Engineer: The target is bacterial NADH-quinone oxidoreductase subunit C.

Target sequence: MAGSPHPLSVPDVESRLRARFGDEILEVAEQHGHAVASVAPPRYHDLCRFLRDEPGFGCDYCDFTSGVDLGPEVGFEVVTHLHSTQHHHNVRVKVRLPHEDPSLPTVSDLWATCDWHERETAEMFGIRFDGHPQPVKLLLSEPFEGHPLRKDFPLMSREAKPWPGAAEGEEDEDEG

Starting minibinder: GRVEYGFELIIKDPYGASLIVQFEDGELIVPLNKNYKDEESLEEAVENAKEIVEEVLEEYPDIDASEFLDEVFDRVLEAR

Structure prediction before any mutation:
Amino acid sequence: MAGSPHPLSVPDVESRLRARFGDEILEVAEQHGHAVASVAPPRYHDLCRFLRDEPGFGCDYCDFTSGVDLGPEVGFEVVTHLHSTQHHHNVRVKVRLPHEDPSLPTVSDLWATCDWHERETAEMFGIRFDGHPQPVKLLLSEPFEGHPLRKDFPLMSREAKPWPGAAEGEEDEDEG
Amino acid sequence: GRVEYGFELIIKDPYGASLIVQFEDGELIVPLNKNYKDEESLEEAVENAKEIVEEVLEEYPDIDASEFLDEVFDRVLEAR
């Protein structure tokens, strides 16, 4: 019984999310076969945990958290893309925050890989992720074997720098 | 909306790379692959991501930033 993929359709995702969260699910759209669920900020962590733990969803992998600045009248949008390695489906979660004092609970307690994505998002947009660990290595300062410390490339430079190796990931899980 | 844009590459040791797409009024972060085998693999991922951004903007010249983010991310994830 366990182990057989059962990808949820977008309507199935919406039906289950509305059954659990009601009107706090603001919208569920479809994008290239993925469900994209917009949720009220207070439910963000609860929704993410539900998507991870509910067996029909089983989203055990956080692919990324990122953001976009939609301007002062709309605010910021934080986007978290989740994947189920068991069911081979994806759910994308969106939450909008005001520009004034933007905050969102961290989900790095749910997926350790979100730690870096949230840090990057926080530094770029000034969004506070409540409960986020404050690692002493906020910026990666150590070079990859013989390479200089890597920082932002200026906009005018299009050339990639040598890439550090993968050895330091906690799980050697490559992208699917 | 309409986008005038630029690119900036951020390499994050050991977690991978991100391409910053910079607009007149904002930025978004396009996470790239986690662990690149060599410089050629990274260069390919960067060029693929840039091509994706350009394709989305050509196909949807009036796309707003939120929809743009979705389109770009979907295509980046497909290419992984």
């Amino acid at each position: 019984m366990a182990g057989s993929p059962h990808p949820l359709s977008v309507p199935d995702v919406e039906s289950r999310l509305r059954a659990r969260f009601g009107d706090e699910i603001l919208e569920v759209a479809e994008q290239h076969g993925h469900a994209v669920a917009s949720v009220a900020p207070p439910r963000y962590h609860d929704l993410c945990r539900f998507l991870r733990d509910e067996p029909g969803f089983g989203c055990d992998y956080c692919d990324f958290t990122s953001g976009v600045d939609l301007g002062p009248e709309v605010g910021f949008e934080v986007v978290t893309h989740l994947h189920s390695t068991q069911h081979h489906h994806n759910v994308r979660v969106k939450v909008r925050l005001p520009h004034e004092d933007p905050s969102l609970p961290t989900v790095s307690d749910l997926w350790a890989t979100c730690d870096w994505h949230e840090r990057e998002t926080a530094e770029m947009f000034g969004i506070r992720f409540d409960g986020h660990p404050q690692p002493v290595k906020l910026l990666l300062s150590e070079p990859f074997e013989g390479h200089p410390l890597r920082k932002d490339f200026p906009l005018m430079s299009r050339e990639a720098k040598p890439w550090p190796g993968a050895a330091e990931g906690e799980e050697d899980e490559d992208e699917g | 909306g309409r986008v005038e844009y630029g690119f900036e590459l951020i390499i994050k040791d050991p977690y991978g790379a991100s391409l910053i797409v910079q607009f007149e009024d904002g930025e978004l972060i396009v996470p790239l692959n986690k662990n690149y085998k060599d410089e050629e693999s990274l260069e390919e991922a960067v060029e693929n991501a840039k091509e994706i951004v350009e394709e989305v903007l050509e196909e949807y010249p009036d796309i707003d930033a939120s929809e743009f983010l979705d389109e770009v991310f979907d295509r980046v994830l497909e290419a992984r």

Analyst: All structures and binding outcomes here are computed predictions, not measurements.

Engineer: If we introduce E27S, I29L and A65K, should we expect the binder to improve?

Analyst: Yes, improvement is expected, and this becomes the current lead. In the binder's third strand, S27 trades contact with target M124 for a backbone hydrogen bond to target D69. L29 keeps the old contacts with target S66, E120, M124 and F125 and adds a backbone bond to G67. K65, in the second helix, only grazes the target. Better strand pairing may explain the gain, though no mutation is isolated.

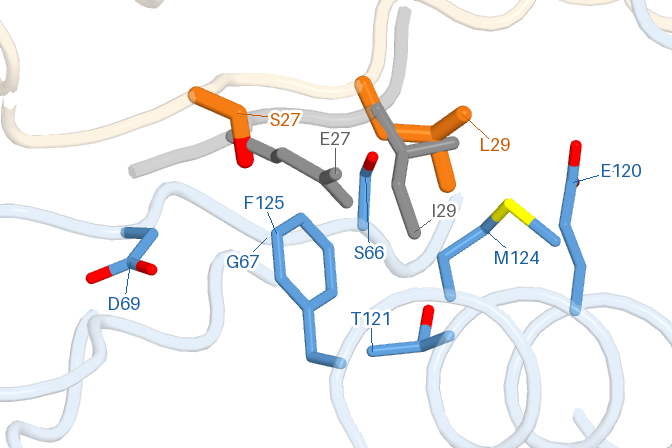
I29L and E27S by target S66, G67, D69 and M124, with old side chains gray, new ones orange and target residues blue. The close-ups each come from a single predicted structure, whose polar contacts are dashed; a bond that most other predictions lack is treated as absent in the text.

Engineer: I'm thinking about K12A, L28W and D74E. Worth it?

Analyst: Probably not; binding is predicted to fall sharply. Binder loop residue 12 loses its salt bridge to target E120. W28 still meets target V68, and E74 retains the salt bridge to target R92. The larger side chains may fit awkwardly, since the pose moves, but the contacts hardly explain so large a drop.

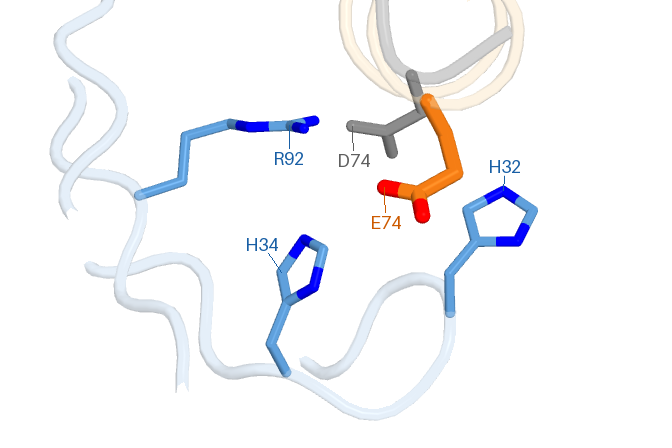
D74E near target H32, H34 and R92, with the old binder laid onto the new pose.

Engineer: Are E54Q, I63N and F73G harmful or helpful?

Analyst: Very harmful, by prediction. Q54, in the binder's first helix, gives up a salt bridge to target K161, while loop position 63 has no lasting contact either way. G73 removes the ring that rested on target F64, and glycine may also loosen the second helix.

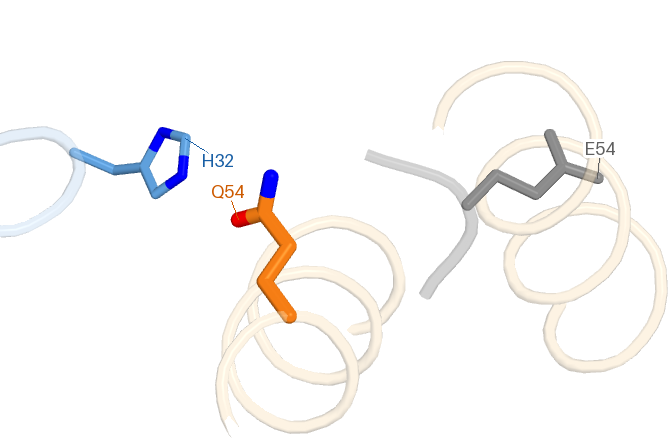
E54Q near target H32, with the old binder laid onto the new pose.

Engineer: I'm curious whether F23Q, L57I and D62P leave the target bound more firmly than the current lead does.

Analyst: No, less firmly in the model. Binder F23, in the second strand, and L57, in the first helix, both lie against target W163, and neither replacement stays in contact. Loop position 62 remains off the interface. Losing nonpolar cover on the tryptophan is a plausible cost.

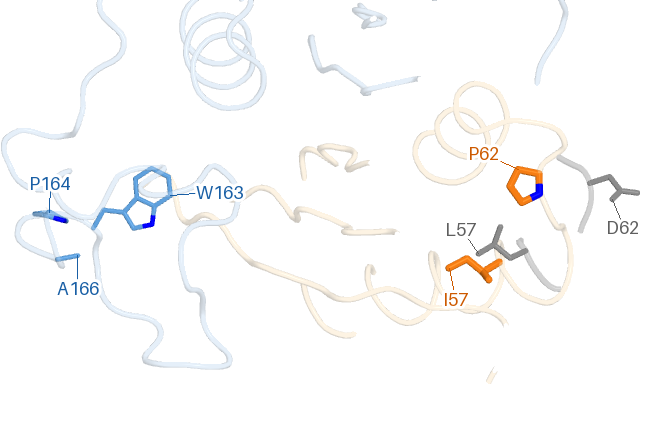
L57I and D62P with target W163, P164 and A166.

Engineer: Do F23Y, E58D and L69V tend to improve or spoil binding?

Analyst: They are predicted to spoil it badly. In the current lead, binder F23 meets target W163, E58 meets target P164, and L69 meets target V68 and V79. The variant has no reliable placement, so its contacts can't be read. Shortening L69 could leave a hydrophobic gap, but that is a guess.

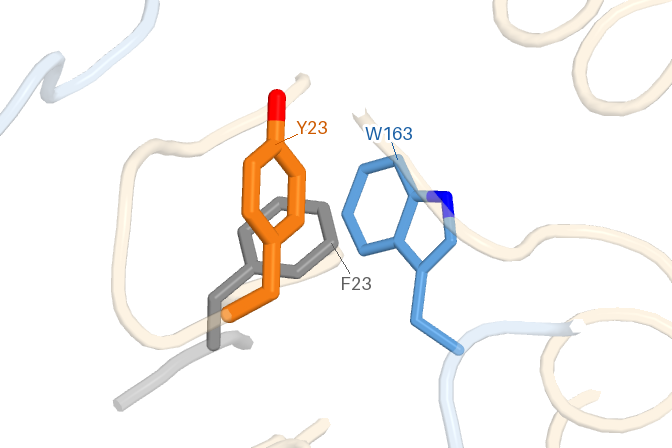
F23Y near target W163, with the variant laid onto the earlier design's pose.

Engineer: Should we expect an improvement from E8L, I11S and L29S?

Analyst: No, expect a steep decline, again with an uncertain binding position. In the binder's first strand, E8L removes the charge paired with target R158, while I11 only brushed the target. Serine at 29 is probably too small and polar to cover target M124 and F125 as leucine does.

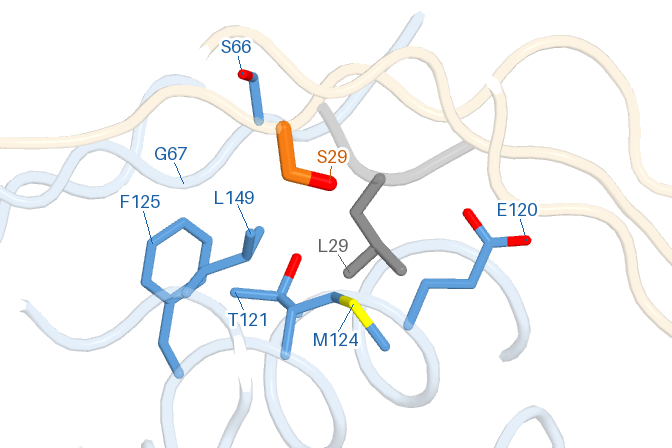
L29S with target S66, G67, E120, M124 and F125.

Engineer: Would L9M, L57F and D70E be worth it?

Analyst: Probably not; weaker binding is predicted. Binder position 9 loses its faint contacts, and F57 leaves target W163 and P164. E70 preserves the salt bridges to target R92 and K94, although binder S66 loses a backbone bond to that lysine. Keeping the charge pairs doesn't guarantee the surrounding fit.

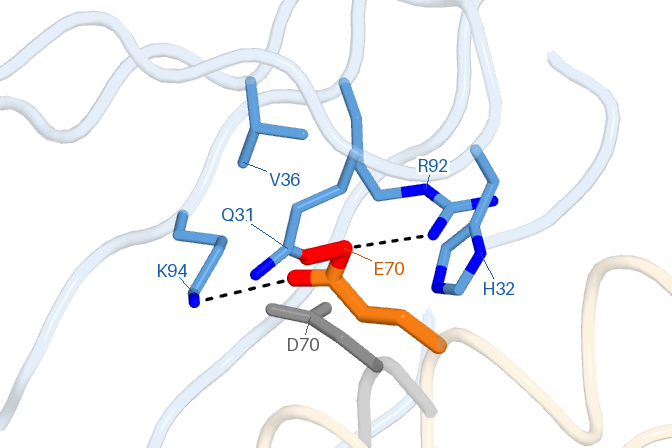
D70E with target Q31, R92 and K94.

Engineer: Harmful or helpful: I10Y, S18N and D25T?

Analyst: Harmful, the prediction says. Binder Y10 lacks isoleucine's contact with target M124, while N18 still hydrogen-bonds to target E120. T25, in the loop before the third strand, loses the backbone bond to target G71, which may weaken the end of the strand pairing.

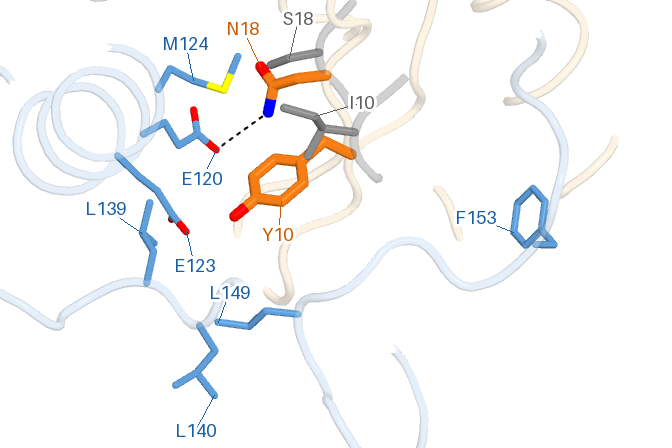
I10Y and S18N with target E120, E123, M124, L139 and L140.

Engineer: Do F7A, K34R and E43K leave the target bound more firmly?

Analyst: Yes, more firmly by prediction, so they carry forward in the current lead. Binder position 7 only skims the target before and after, and 43 stays clear. Loop residue R34 exchanges a hydrogen bond to target H117 for contact with W116. As the binder shifts, its I11 also reaches target W116, and its L19 and K50 reach target W163. Covering those rings may outweigh losing the bridge from binder K12 to target E120.

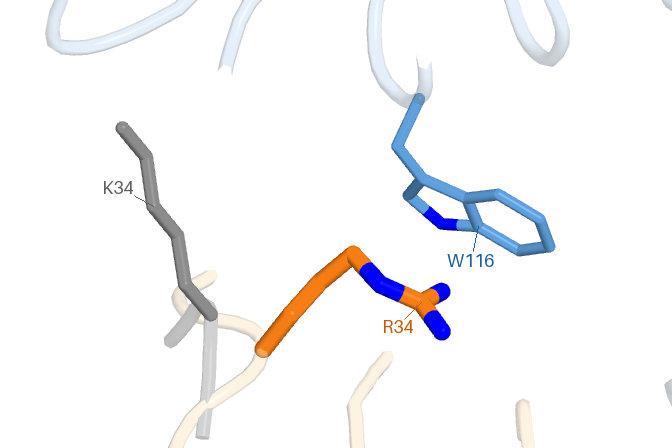
K34R near target W116, with the old binder laid onto the new pose.

Engineer: Would E8P, K12H and V76I improve or spoil binding?

Analyst: They are expected to spoil it. Binder P8 touches target L149 but loses the backbone bond to target K161, possibly because proline has no amide hydrogen to donate. Position 12 still grazes target E142, and 76, in the second helix, makes no lasting contact. Binder L19 and K50 also leave target W163.

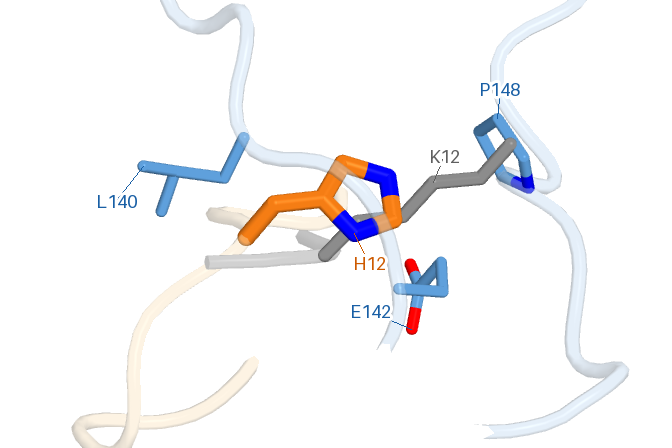
K12H near target L140, E142 and P148, with the old binder laid onto the new pose.

Engineer: If we introduce K12H, L28V and V76I, should we expect improvement?

Analyst: Yes, a gain is expected, and this becomes the current lead. Binder H12 now brushes target S157, V28 keeps leucine's contact with target V68, and I76 stays off the interface. The contacts don't explain the gain, though valine generally suits strands. Since the previous step shares K12H and V76I, the inference is that E8P hurts, L28V helps, or both.

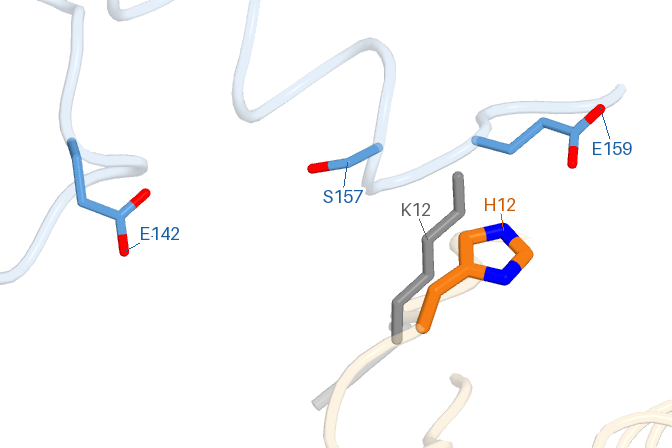
K12H with target E142, S157 and E159.

Engineer: I'm thinking about P31I, E71S and F73Y. Worth it?

Analyst: Probably not; binding is predicted to fall. In the binder's third strand, I31 reaches target W116, H117 and E120 but leaves F64. S71 loses a hydrogen bond to target H32, and Y73 keeps target F64 but not D63 or H81. The new contacts apparently don't repay the helix's losses.

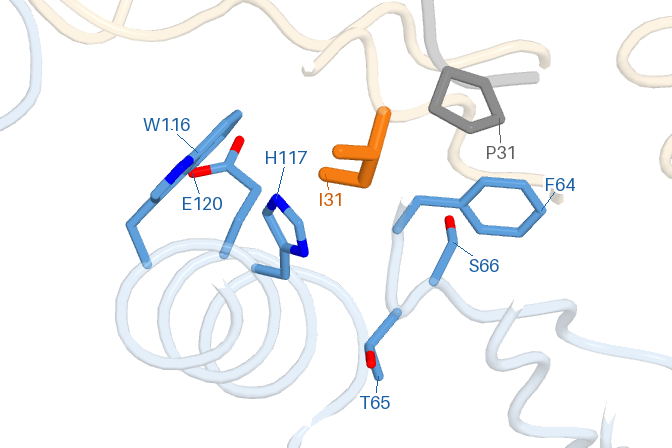
P31I with target F64, S66, W116, H117 and E120.

Engineer: Are I10R, L69W and D74I harmful or helpful?

Analyst: Harmful, as modelled. Binder R10 gains a salt bridge to target E123, and W69 extends beyond target V68 and V79 to S66 and R92. However, I74 cannot keep aspartate's hydrogen bond to target H34 or its salt bridge to R92. That loss, or tryptophan's bulk, may be responsible.

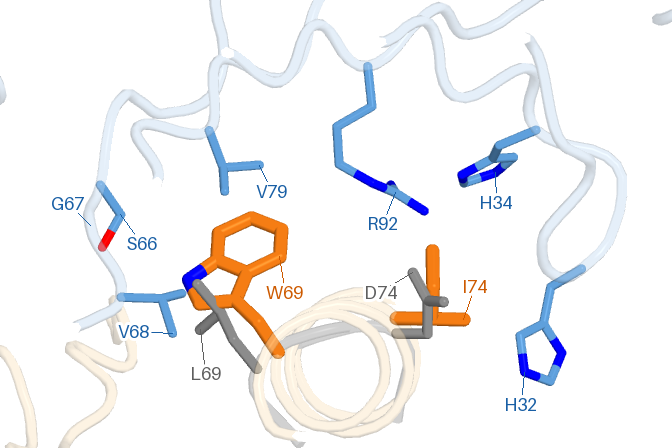
L69W and D74I with target H32, H34, V68, V79 and R92.

Engineer: With Y5R, S18D and V28A, is the target held more firmly?

Analyst: No, less firmly in the prediction. Binder position 5 stays off the interface. D18 replaces a hydrogen bond to target E120 with a nearby like charge, and A28 scarcely reaches target V68. Repulsion and thinner packing are both plausible causes.

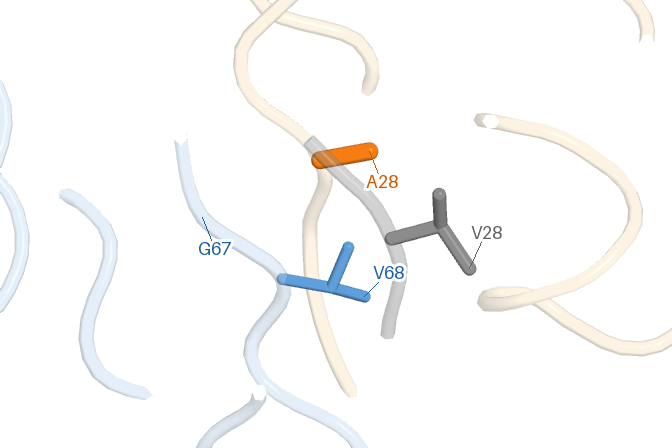
V28A with target G67 and V68.

Engineer: Do E8K, S27H and D74L tend to improve or spoil binding?

Analyst: They are predicted to spoil it. Binder K8 trades light contacts around target K161 for one with L155, and H27 keeps the backbone bond to target D69. L74 still touches target H32 but loses the polar links to H34 and R92, which again suggests aspartate suits this spot.

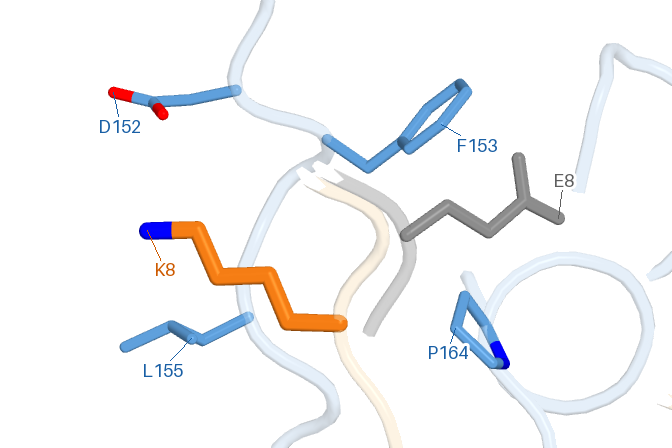
E8K near target D152, F153, L155 and P164, with the old binder laid onto the new pose.

Engineer: Should we expect I11T, H12Q and D70S to improve the binder?

Analyst: No, expect a decline. Binder positions 11 and 12 have little contact to lose at this point. S70 hydrogen-bonds to target Q31 and K94 but gives up the salt bridges to R92 and K94. A neutral hydroxyl is probably a poor substitute beside those positive charges.

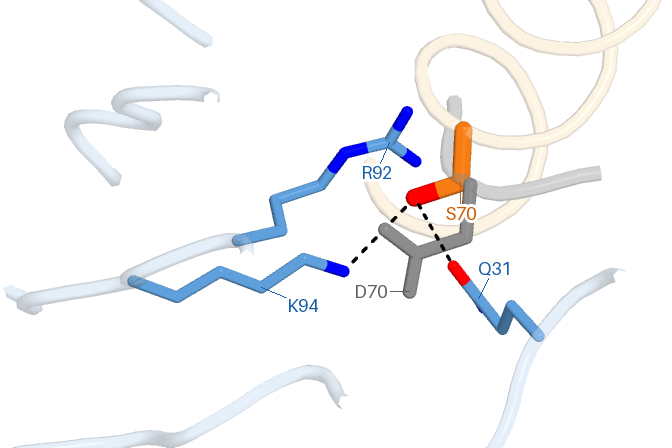
D70S with target Q31, R92 and K94.

Engineer: Are A7F, E8N and L29S worth it?

Analyst: Probably not; a large fall is predicted, with a different pose. Binder F7 meets target L155, and N8 loses contact. S29 keeps its backbone bonds and still touches target F125, but leaves E120 and M124. Both steps containing L29S fare very poorly, suggesting that backbone pairing needs a hydrophobic side chain here too, though each changes other positions.

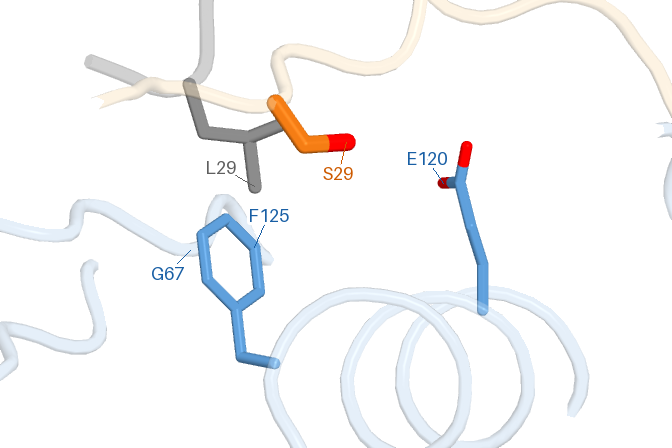
L29S near target G67, E120 and F125, with the old binder laid onto the new pose.

Engineer: Which design comes out best overall?

Analyst: The one carrying E27S, I29L, A65K, F7A, K34R, E43K, K12H, L28V and V76I. It is predicted to bind far better than the start, with a confidently modelled interface.

Final sequence: GRVEYGAELIIHDPYGASLIVQFEDGSVLVPLNRNYKDEESLKEAVENAKEIVEEVLEEYPDIDKSEFLDEVFDRILEAR

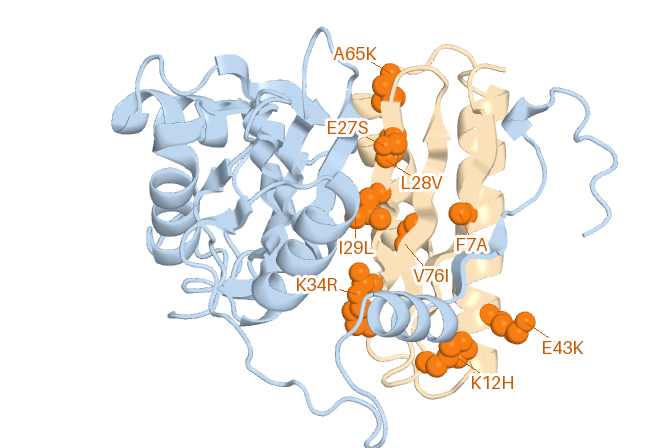
The whole final complex, with the target pale blue, the binder pale orange and side chains that differ from the start as orange spheres.

Engineer: What does this target want from a binder?

Analyst: The predictions favor backbone pairing from binder positions 25, 27 and 29 to target G71, D69, G67 and S66. Along that strand, they favor valine at 28 against target V68, leucine at 29 against M124 and F125, and proline at 31 by F64. Binder L19, K50 and V53 cover target W163, while a neutral S18 hydrogen-bonds to target E120.

On the binder's second helix, they favor L69 against target V68 and V79, and F73 against target F64 and H81. Aspartates at 70 and 74 pair with target R92, with D70 also reaching K94. Binder S66 and E71 add hydrogen bonds, and the nearby R80 pairs with target D63.

Because mutations come in groups, the warnings are inferences. The predictions disfavor shrinking 29 or 73, tryptophan or alanine at 28, proline at 8, an acid at 18, and replacing either helix aspartate, even with glutamate.